User: The target is immunity protein 51 of a polymorphic toxin system from Blastococcus, and the binder is a nanobody.

Target: MPLVSYDVAVWAGPRPADDEAAAEQFELFVEVLDDDEPPAPSSAMVAFLEDLLSVLPALDESEDPRSPWATGPEPGDVSGDFAYLTMTYPGAEAALDTVAAVARRHGLVCFDPQDERLL

Starting nanobody: QVQLVESGGGSVQAGGSLRLSCAASGRTSRIKVMAWFRQAPGKERENVAVIQWEDGSTYYAESVKGRFTISRDNAKNTVYLQMNSLKPEDTAVYYCAADYVLRRKFTDPSKYKYWGQGTQVTVSS

Computed backbone of the complex, before any changes:
């Protein structure tokens, strides 16, 4: 079954030692998606998101063809030190390496939940 | 913060049909995937069917292909399992599961955060 979207997680904190440790850390962060009152984005995550959107414009009414996003990114996609970002499959094929590079430039962890691997 | 409630289980003779329902409530807007799993006594929980919420794409375990159909009603936040041509081997507790994350290992029960309480299906010869 082909997946309908390709998602990526980005977070602040120590880089996990391997994919298994990253998957464990991801599960802890994903609890933020359940939070009724999520924490405001940290300054590190705000800086990351601003840089990311300067390279990969948000999905908006202009429909910029360089936008890889299936939705947003919107404020609710970033909480505290965690971002969960959703791309189309063609968008991810074109842009996943760029997302990972921007995250690394900001000292952030980038994780692929579909394949459970560090990027 | 997602509650899942299964219904429609029961007893039926081999060759019969049952339709299971799973109603989702709570923070359902983030659900990306729902699935049916089943567990027979003494066996591990196994995937039966999966549905991606956005486009309705489906997956079926080989043992149920052509007999079972998963479907959804987005307006009711409900998923269904139509089970036809039931066999005694289909006897199990059936569980509805949901998650916010789309994973390539979508048949692995450890990849689902939200679970219903289960509904018994018994198929007699």
């Amino acid at each position: 079954m082909p997946l309908v979207s390709y998602d990526v997680a980005v977070w602040a904190g120590p880089r996990p030692a391997d994919d298994e440790a990253a998957a464990e850390q991801f599960e802890l962060f994903v609890e933020v998606l359940d939070d009724d009152e999520p924490p405001a984005p940290s300054s590190a995550m705000v800086a990351f998101l601003e840089d990311l959107l300067s390279v990969l414009p948000a999905l908006d009414e202009s429909e910029d063809p360089r936008s890889p996003w299936a939705t947003g990114p919107e404020p609710g996609d970033v909480s505290g030190d965690f971002a969960y970002l959703t791309m189309t499959y063609p968008g991810a094929e074109a842009a996943l390496d760029t997302v990972a590079a921007v995250a690394r430039r900001h000292g952030l962890v980038c994780f692929d939940p579909q394949d459970e691997r560090l990027l | 913060q997602v509650q899942l409630v299964e219904s429609g289980g029961g007893s039926v003779q081999a060759g019969g049909s049952l339709r299971l329902s799973c109603a989702a409530s709570g923070r359902t807007s983030r659900i990306k995937v729902m699935a049916w799993f089943r567990q027979a006594p003494g066996k591990e929980r196994e995937n039966v069917a999966v549905i991606q919420w956005e486009d309705g794409s489906t997956y079926y375990a080989e043992s149920v292909k052509g007999r079972f159909t998963i479907s959804r009603d987005n307006a009711k936040n409900t998923v269904y399992l139509q089970m036809n041509s039931l066999k005694p081997e289909d006897t199990a507790v059936y569980y509805c599961a949901a998650d916010y994350v789309l994973r390539r290992k979508f048949t692995d029960p450890s990849k689902y955060k939200y679970w219903g309480q289960g509904t018994q299906v018994t198929v007699s010869s």

What is the site like?

Advisor: It is largely acidic, spanning the target's N-terminal residues through Asp7, a helical stretch and loop from Phe26 to Asp36, Tyr84, and Pro113 to Glu116. Every structure and binding outcome here is computed, not measured. Numbering is sequential along each chain, with no antibody scheme.

User: The first step is R30W/S57I. In the binder's CDR1, Arg30 rests on target Leu33 and hydrogen-bonds to its backbone; in CDR2, Ser57 grazes target Met1. Does the modelled complex tighten or loosen?

Advisor: It loosens in the model, so the start remains the parent. Trp30 still contacts Leu33 but lacks the hydrogen bond. Ile57 covers target Met1, Pro2 and Val4, while binder Gln52 loses target Leu3 and Val4. Those losses may outweigh the added packing.

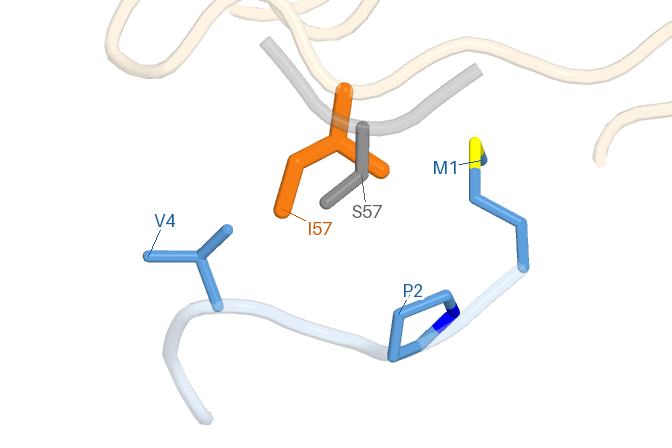
S57I beside target Met1, Pro2 and Val4, with the old side chain gray, the new one orange and target residues blue. Only one of the repeated predictions is pictured each time, with dashes for its possible hydrogen bonds; the discussion ignores those that don't recur across predictions.

User: Is S57T/R103Y a help, a hindrance or neither? Ser57 skims target Met1, and CDR3's Arg103 forms a salt bridge with target Glu27.

Advisor: A predicted help, and this becomes the parent. Thr57 lies against target Met1 and Pro2, Tyr103 against target Phe26 and Glu116, and binder Arg104 gains a hydrogen bond to target Tyr6. An aromatic ring plausibly suits Phe26, though either mutation could be responsible.

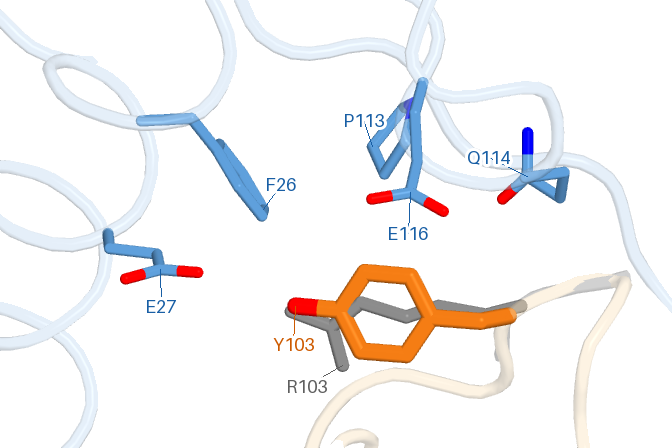
R103Y among target Phe26, Glu27 and Glu116.

User: CDR1's Lys32 pairs with target Asp7. What's the verdict on K32R?

Advisor: Unfavourable, with weaker predicted binding, so it is dropped. Arg32 keeps the salt bridge and adds a hydrogen bond to target Ser5, which leaves the decline unexplained.

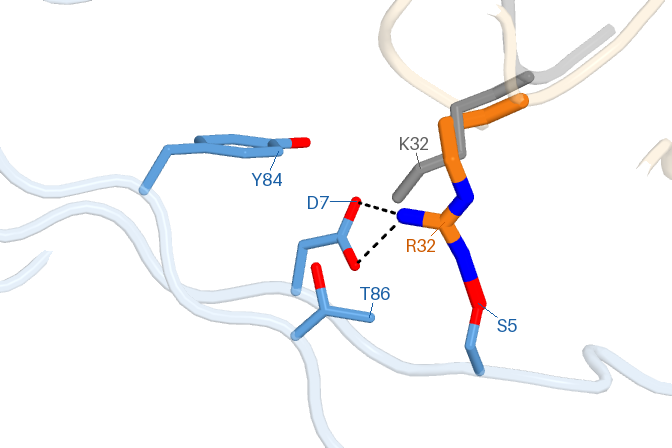
K32R near target Ser5, Asp7, Tyr84 and Thr86.

User: Is binding impaired by Q52R/K113R? CDR2's Gln52 touches target Met1 and Val4 and hydrogen-bonds to the backbone of Pro2 and Val4. CDR3's Lys113 pairs with target Glu31.

Advisor: Yes, predicted binding is severely impaired, and the parent stays. The nanobody cannot be placed reliably, so there are no new contacts to read, and this step cannot separate the mutations.

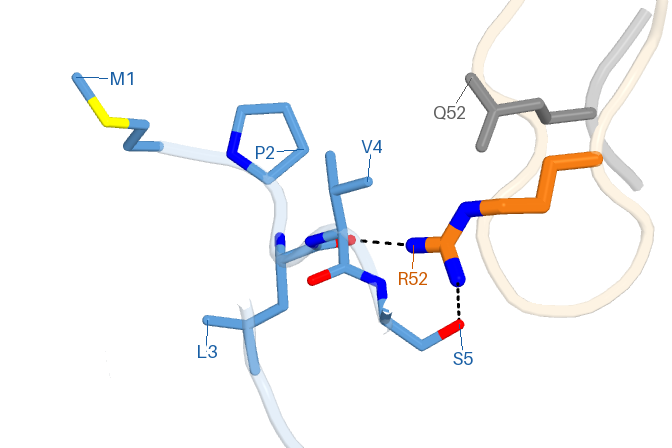
Q52R beside target Met1 through Ser5.

User: Quick check on R27Y/F106S: gain, loss or wash? CDR1's Arg27 forms a salt bridge with target Asp36 and hydrogen-bonds to the backbone of Asp34 and Asp35. CDR3's Phe106 leans on target Met1.

Advisor: A large predicted loss, with no dependable binding arrangement, so neither is kept. Removing a positive charge beside an acidic loop could be costly, as could stripping nonpolar cover from Met1.

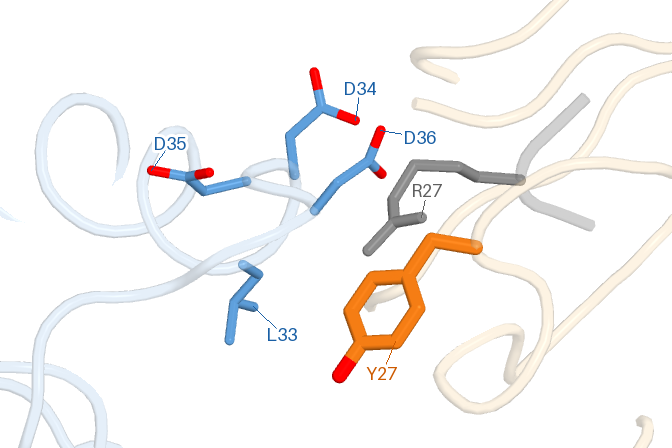
R27Y beside target Leu33 through Asp36.

User: Does Q52R alone, replacing the glutamine bonded to the backbone of target Pro2 and Val4, tighten or loosen the complex?

Advisor: It greatly loosens the modelled complex and is discarded. Again no credible placement emerges, so Q52R suffices to account for the Q52R/K113R result. Arginine may be too long to fit where glutamine's neutral amide meets the backbone.

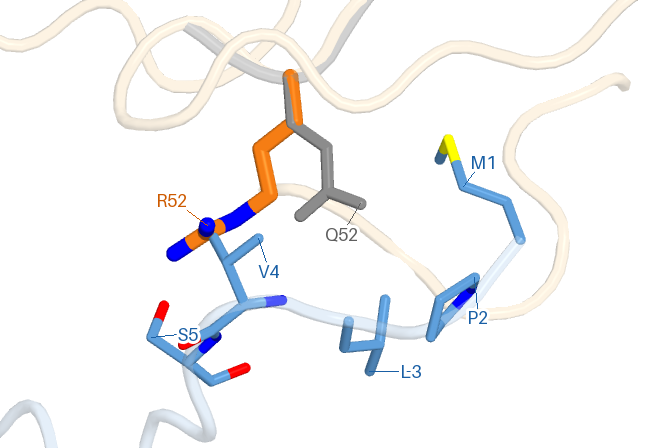
Q52R laid onto the parent's pose, beside target Met1 through Ser5.

User: Is K32R/L102P a help, a hindrance or neither? Lys32 pairs with target Asp7, and CDR3's Leu102 contacts target Met1 and Leu3.

Advisor: A help in the prediction, and both mutations enter the parent. Arg32 engages target Ser5 and Asp7, Pro102 sits against Asp7, and binder Glu54 gains a hydrogen bond to Ser5. Since K32R alone does worse, the proline appears to make the difference, perhaps by stiffening CDR3 in a suitable shape.

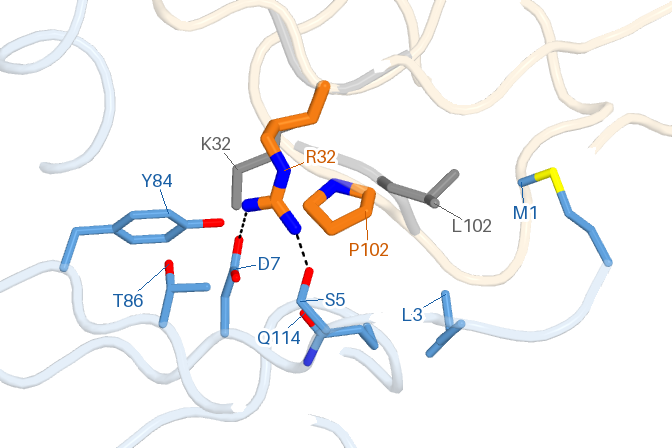
K32R/L102P with target Met1, Leu3, Ser5, Asp7 and Gln114.

User: CDR2's Asp55 rests against target Val4. What's the verdict on D55T?

Advisor: Very unfavourable, with much weaker computed binding, so Asp55 stays. Thr55 still meets Val4, but binder Glu54, Thr57 and Tyr100 lose contacts with target Ser5, Met1 and Leu33, respectively. A branched side chain may reshape the CDR2 turn and shift the nanobody.

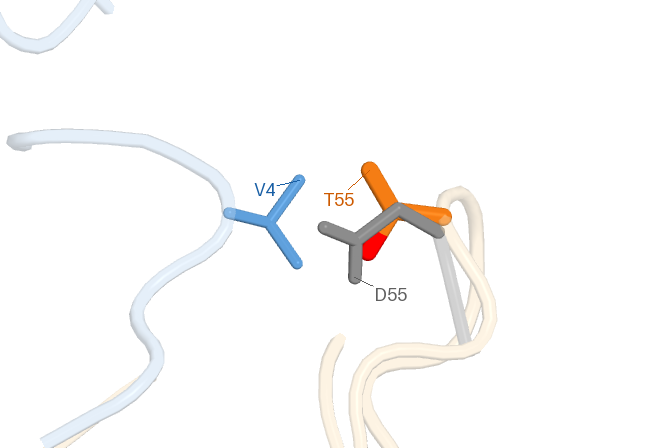
D55T next to target Val4.

User: Is binding impaired by Q52I/F106Q? Gln52 and Phe106 both touch target Met1, and Gln52 hydrogen-bonds to the backbone of target Pro2.

Advisor: Yes, heavily, by prediction; the parent stands. No trustworthy complex forms in the model. Isoleucine's side chain cannot hydrogen-bond, and glutamine lacks phenylalanine's nonpolar face, so either might contribute.

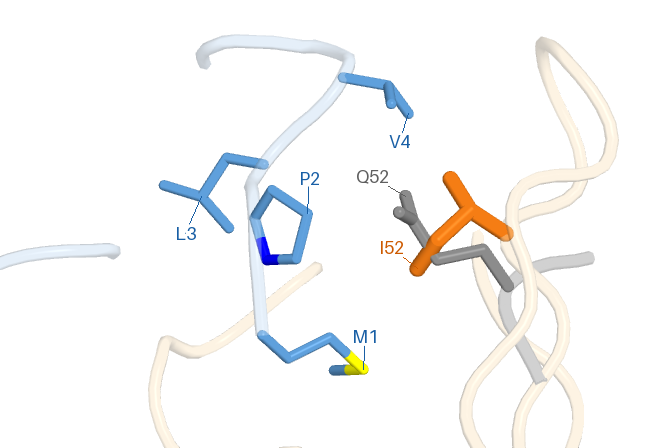
Q52I beside target Met1 through Val4.

User: Gain, loss or wash for R32H/Q52M? Arg32 engages target Ser5 and Asp7, while Gln52 holds target Met1 and Pro2.

Advisor: A predicted loss, so neither carries forward. His32 keeps the Ser5 hydrogen bond without the Asp7 salt bridge, Met52 finds no lasting partner, and binder Glu54 loses target Val4 and Ser5. A mostly neutral histidine and a nonpolar methionine probably supply too little polar attachment here.

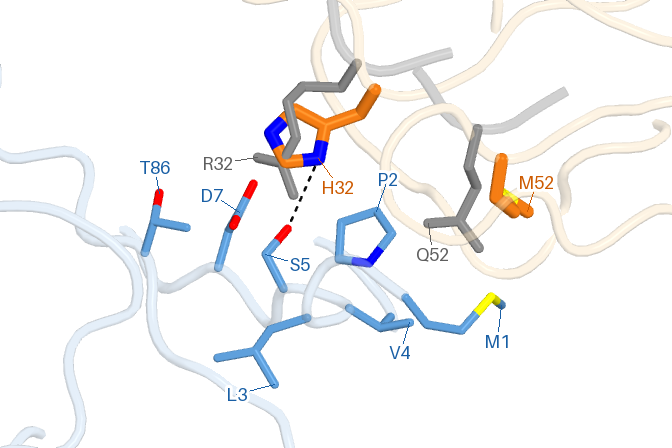
R32H/Q52M with target Met1, Pro2, Val4, Ser5 and Asp7.

User: In the current parent, Lys113 pairs with target Asp34. Does K113R alone tighten or loosen the complex?

Advisor: It tightens the modelled complex and joins the parent. Arg113 forms salt bridges with target Glu27 and Glu31, which its broad guanidinium group may span better than lysine can. Binder Tyr100 loses its hydrogen bond to target Asp34 but picks up Val30, and binder Pro102 reaches target Gln114.

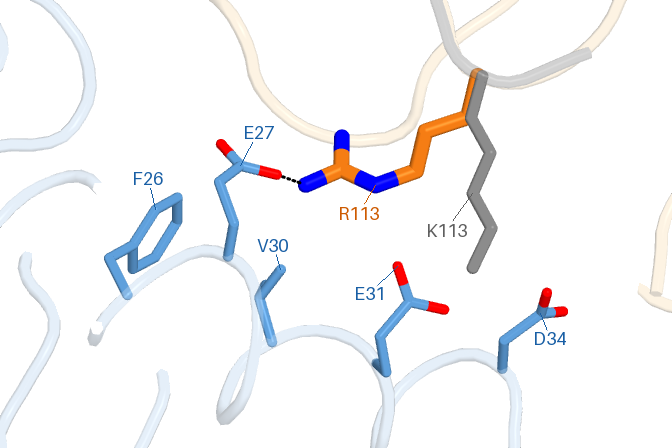
K113R facing target Glu27, Glu31 and Asp34.

User: Is R113N/Y114N a help, a hindrance or neither? Arg113 bridges those glutamates, and CDR3's Tyr114 hydrogen-bonds to target Asp34.

Advisor: A major predicted hindrance, and it is set aside. The binding geometry is uncertain, but short, neutral asparagines would probably lack the reach and charge this acidic helix invites.

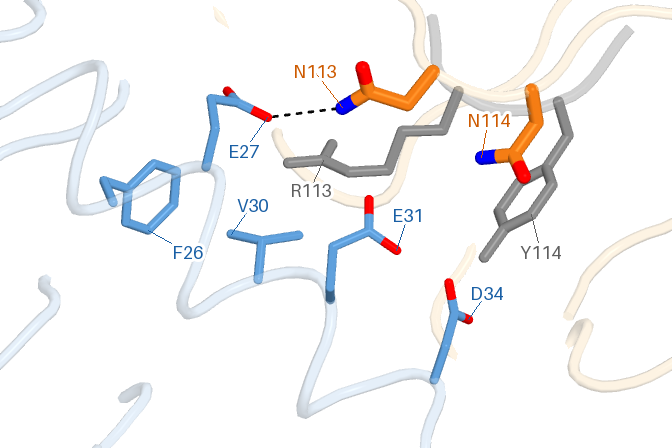
R113N/Y114N facing target Glu27, Glu31 and Asp34.

User: CDR3's Tyr100 lies across target Val30, Leu33 and Asp34. What's the verdict on Y100N?

Advisor: Strongly unfavourable for predicted binding, so tyrosine stays. Asn100 hydrogen-bonds to Asp34 but gives up the packing, suggesting that covering the helix's nonpolar patch matters more than that bond.

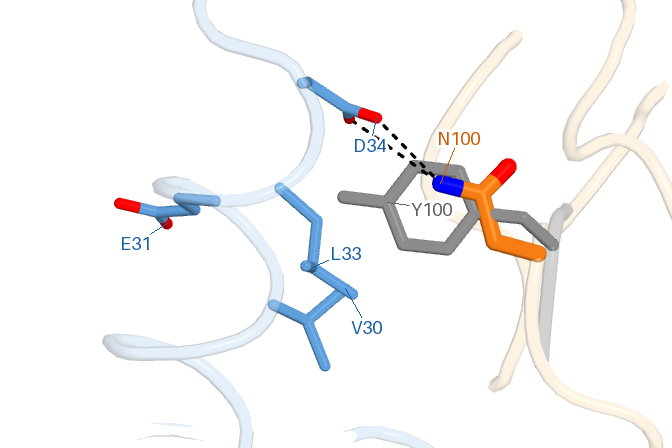
Y100N against target Val30, Leu33 and Asp34.

User: Is binding impaired by K111A/R113H? In CDR3, Lys111 pairs with target Glu116, and Arg113 with target Glu27 and Glu31.

Advisor: Yes, it is expected to suffer badly, leaving the parent unchanged. The model settles on no convincing orientation. Losing positive charge opposite the glutamates is a likely cause, though each mutation's share is unknown.

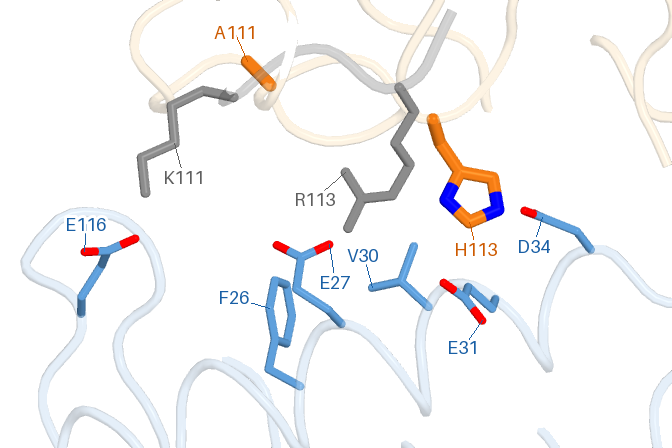
K111A/R113H with target Glu27, Glu31 and Glu116.

User: Quick check on D55K/Y103L: gain, loss or wash? Asp55 touches target Val4; Tyr103 contacts target Phe26 and Glu116 and hydrogen-bonds to Glu27.

Advisor: A steep computed loss, and both are rejected. Without a reliable structure, charge reversal in CDR2 and removal of the tyrosine's ring and hydroxyl both remain possible causes.

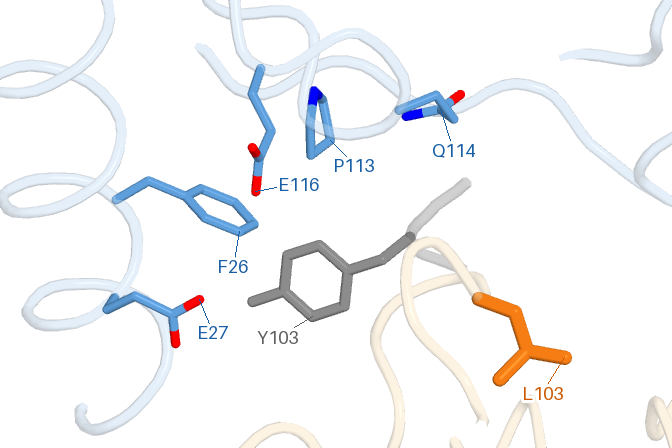
Y103L among target Phe26, Glu27 and Glu116.

User: Does R30Y/Y100F tighten or loosen the complex? Binder Arg30 rests on target Leu33, and Tyr100 on target Val30, Leu33 and Asp34.

Advisor: It loosens the modelled complex sharply, so the parent holds. Tyr30 only brushes Leu33, and Phe100 scarcely reaches target Val30, Asp34 and Tyr84. Tyr100's hydroxyl may help seat its ring, or an aromatic at binder position 30 may fit poorly, as R30W/S57I also hints.

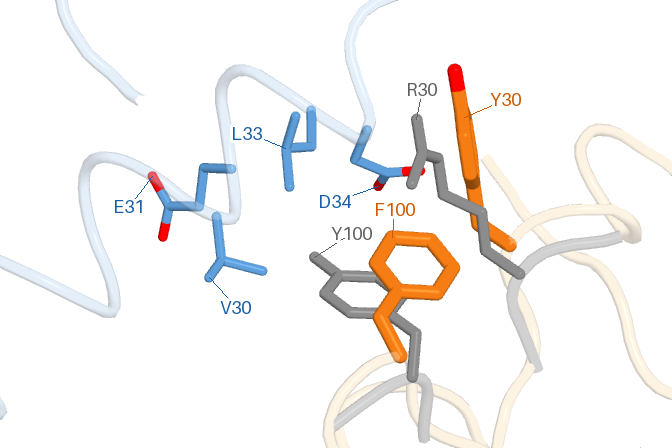
R30Y/Y100F near target Val30, Leu33 and Asp34.

User: Which design comes out best overall?

Advisor: The one carrying K32R/S57T/L102P/R103Y/K113R. It is predicted to bind far better than the start, with moderate confidence in its interface.

Final nanobody: QVQLVESGGGSVQAGGSLRLSCAASGRTSRIRVMAWFRQAPGKERENVAVIQWEDGTTYYAESVKGRFTISRDNAKNTVYLQMNSLKPEDTAVYYCAADYVPYRKFTDPSKYRYWGQGTQVTVSS

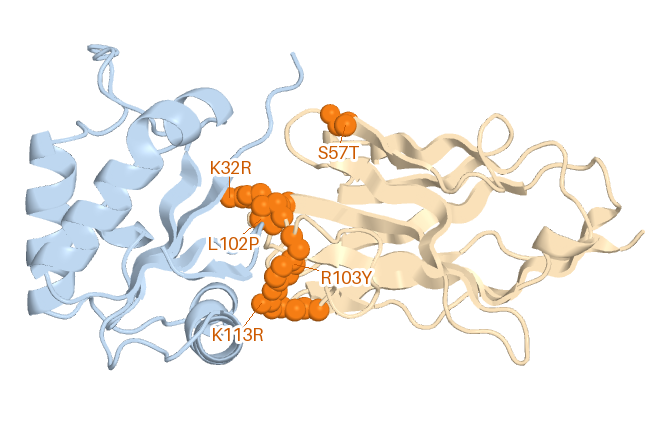
The whole final complex, with the target pale blue, the binder pale orange and side chains that differ from the start as orange spheres.

User: What does this target want from a binder?

Advisor: The predictions favor positive side chains facing its acids: binder Arg27 at target Asp36, Arg104 at Asp115, Lys111 at Glu116, and Arg113 at Glu27 and Glu31. They also favor close CDR3 packing, with binder Tyr100 over target Val30 and Leu33, Val101 and Tyr103 against Phe26, and a rigid Pro102 by Asp7 and Gln114.

In CDR2, they favor keeping Asp55 beside target Val4 and the amide of Gln52. Every variant replacing Gln52 fares worse, although it is not among the final design's main contacts.

They argue against arginine at binder position 52, threonine at 55 and asparagine at 100. Less certainly, because the evidence comes from paired mutations, they discourage aromatics at 30, polar replacements for Phe106, and removing the positive charges that face the target's acids.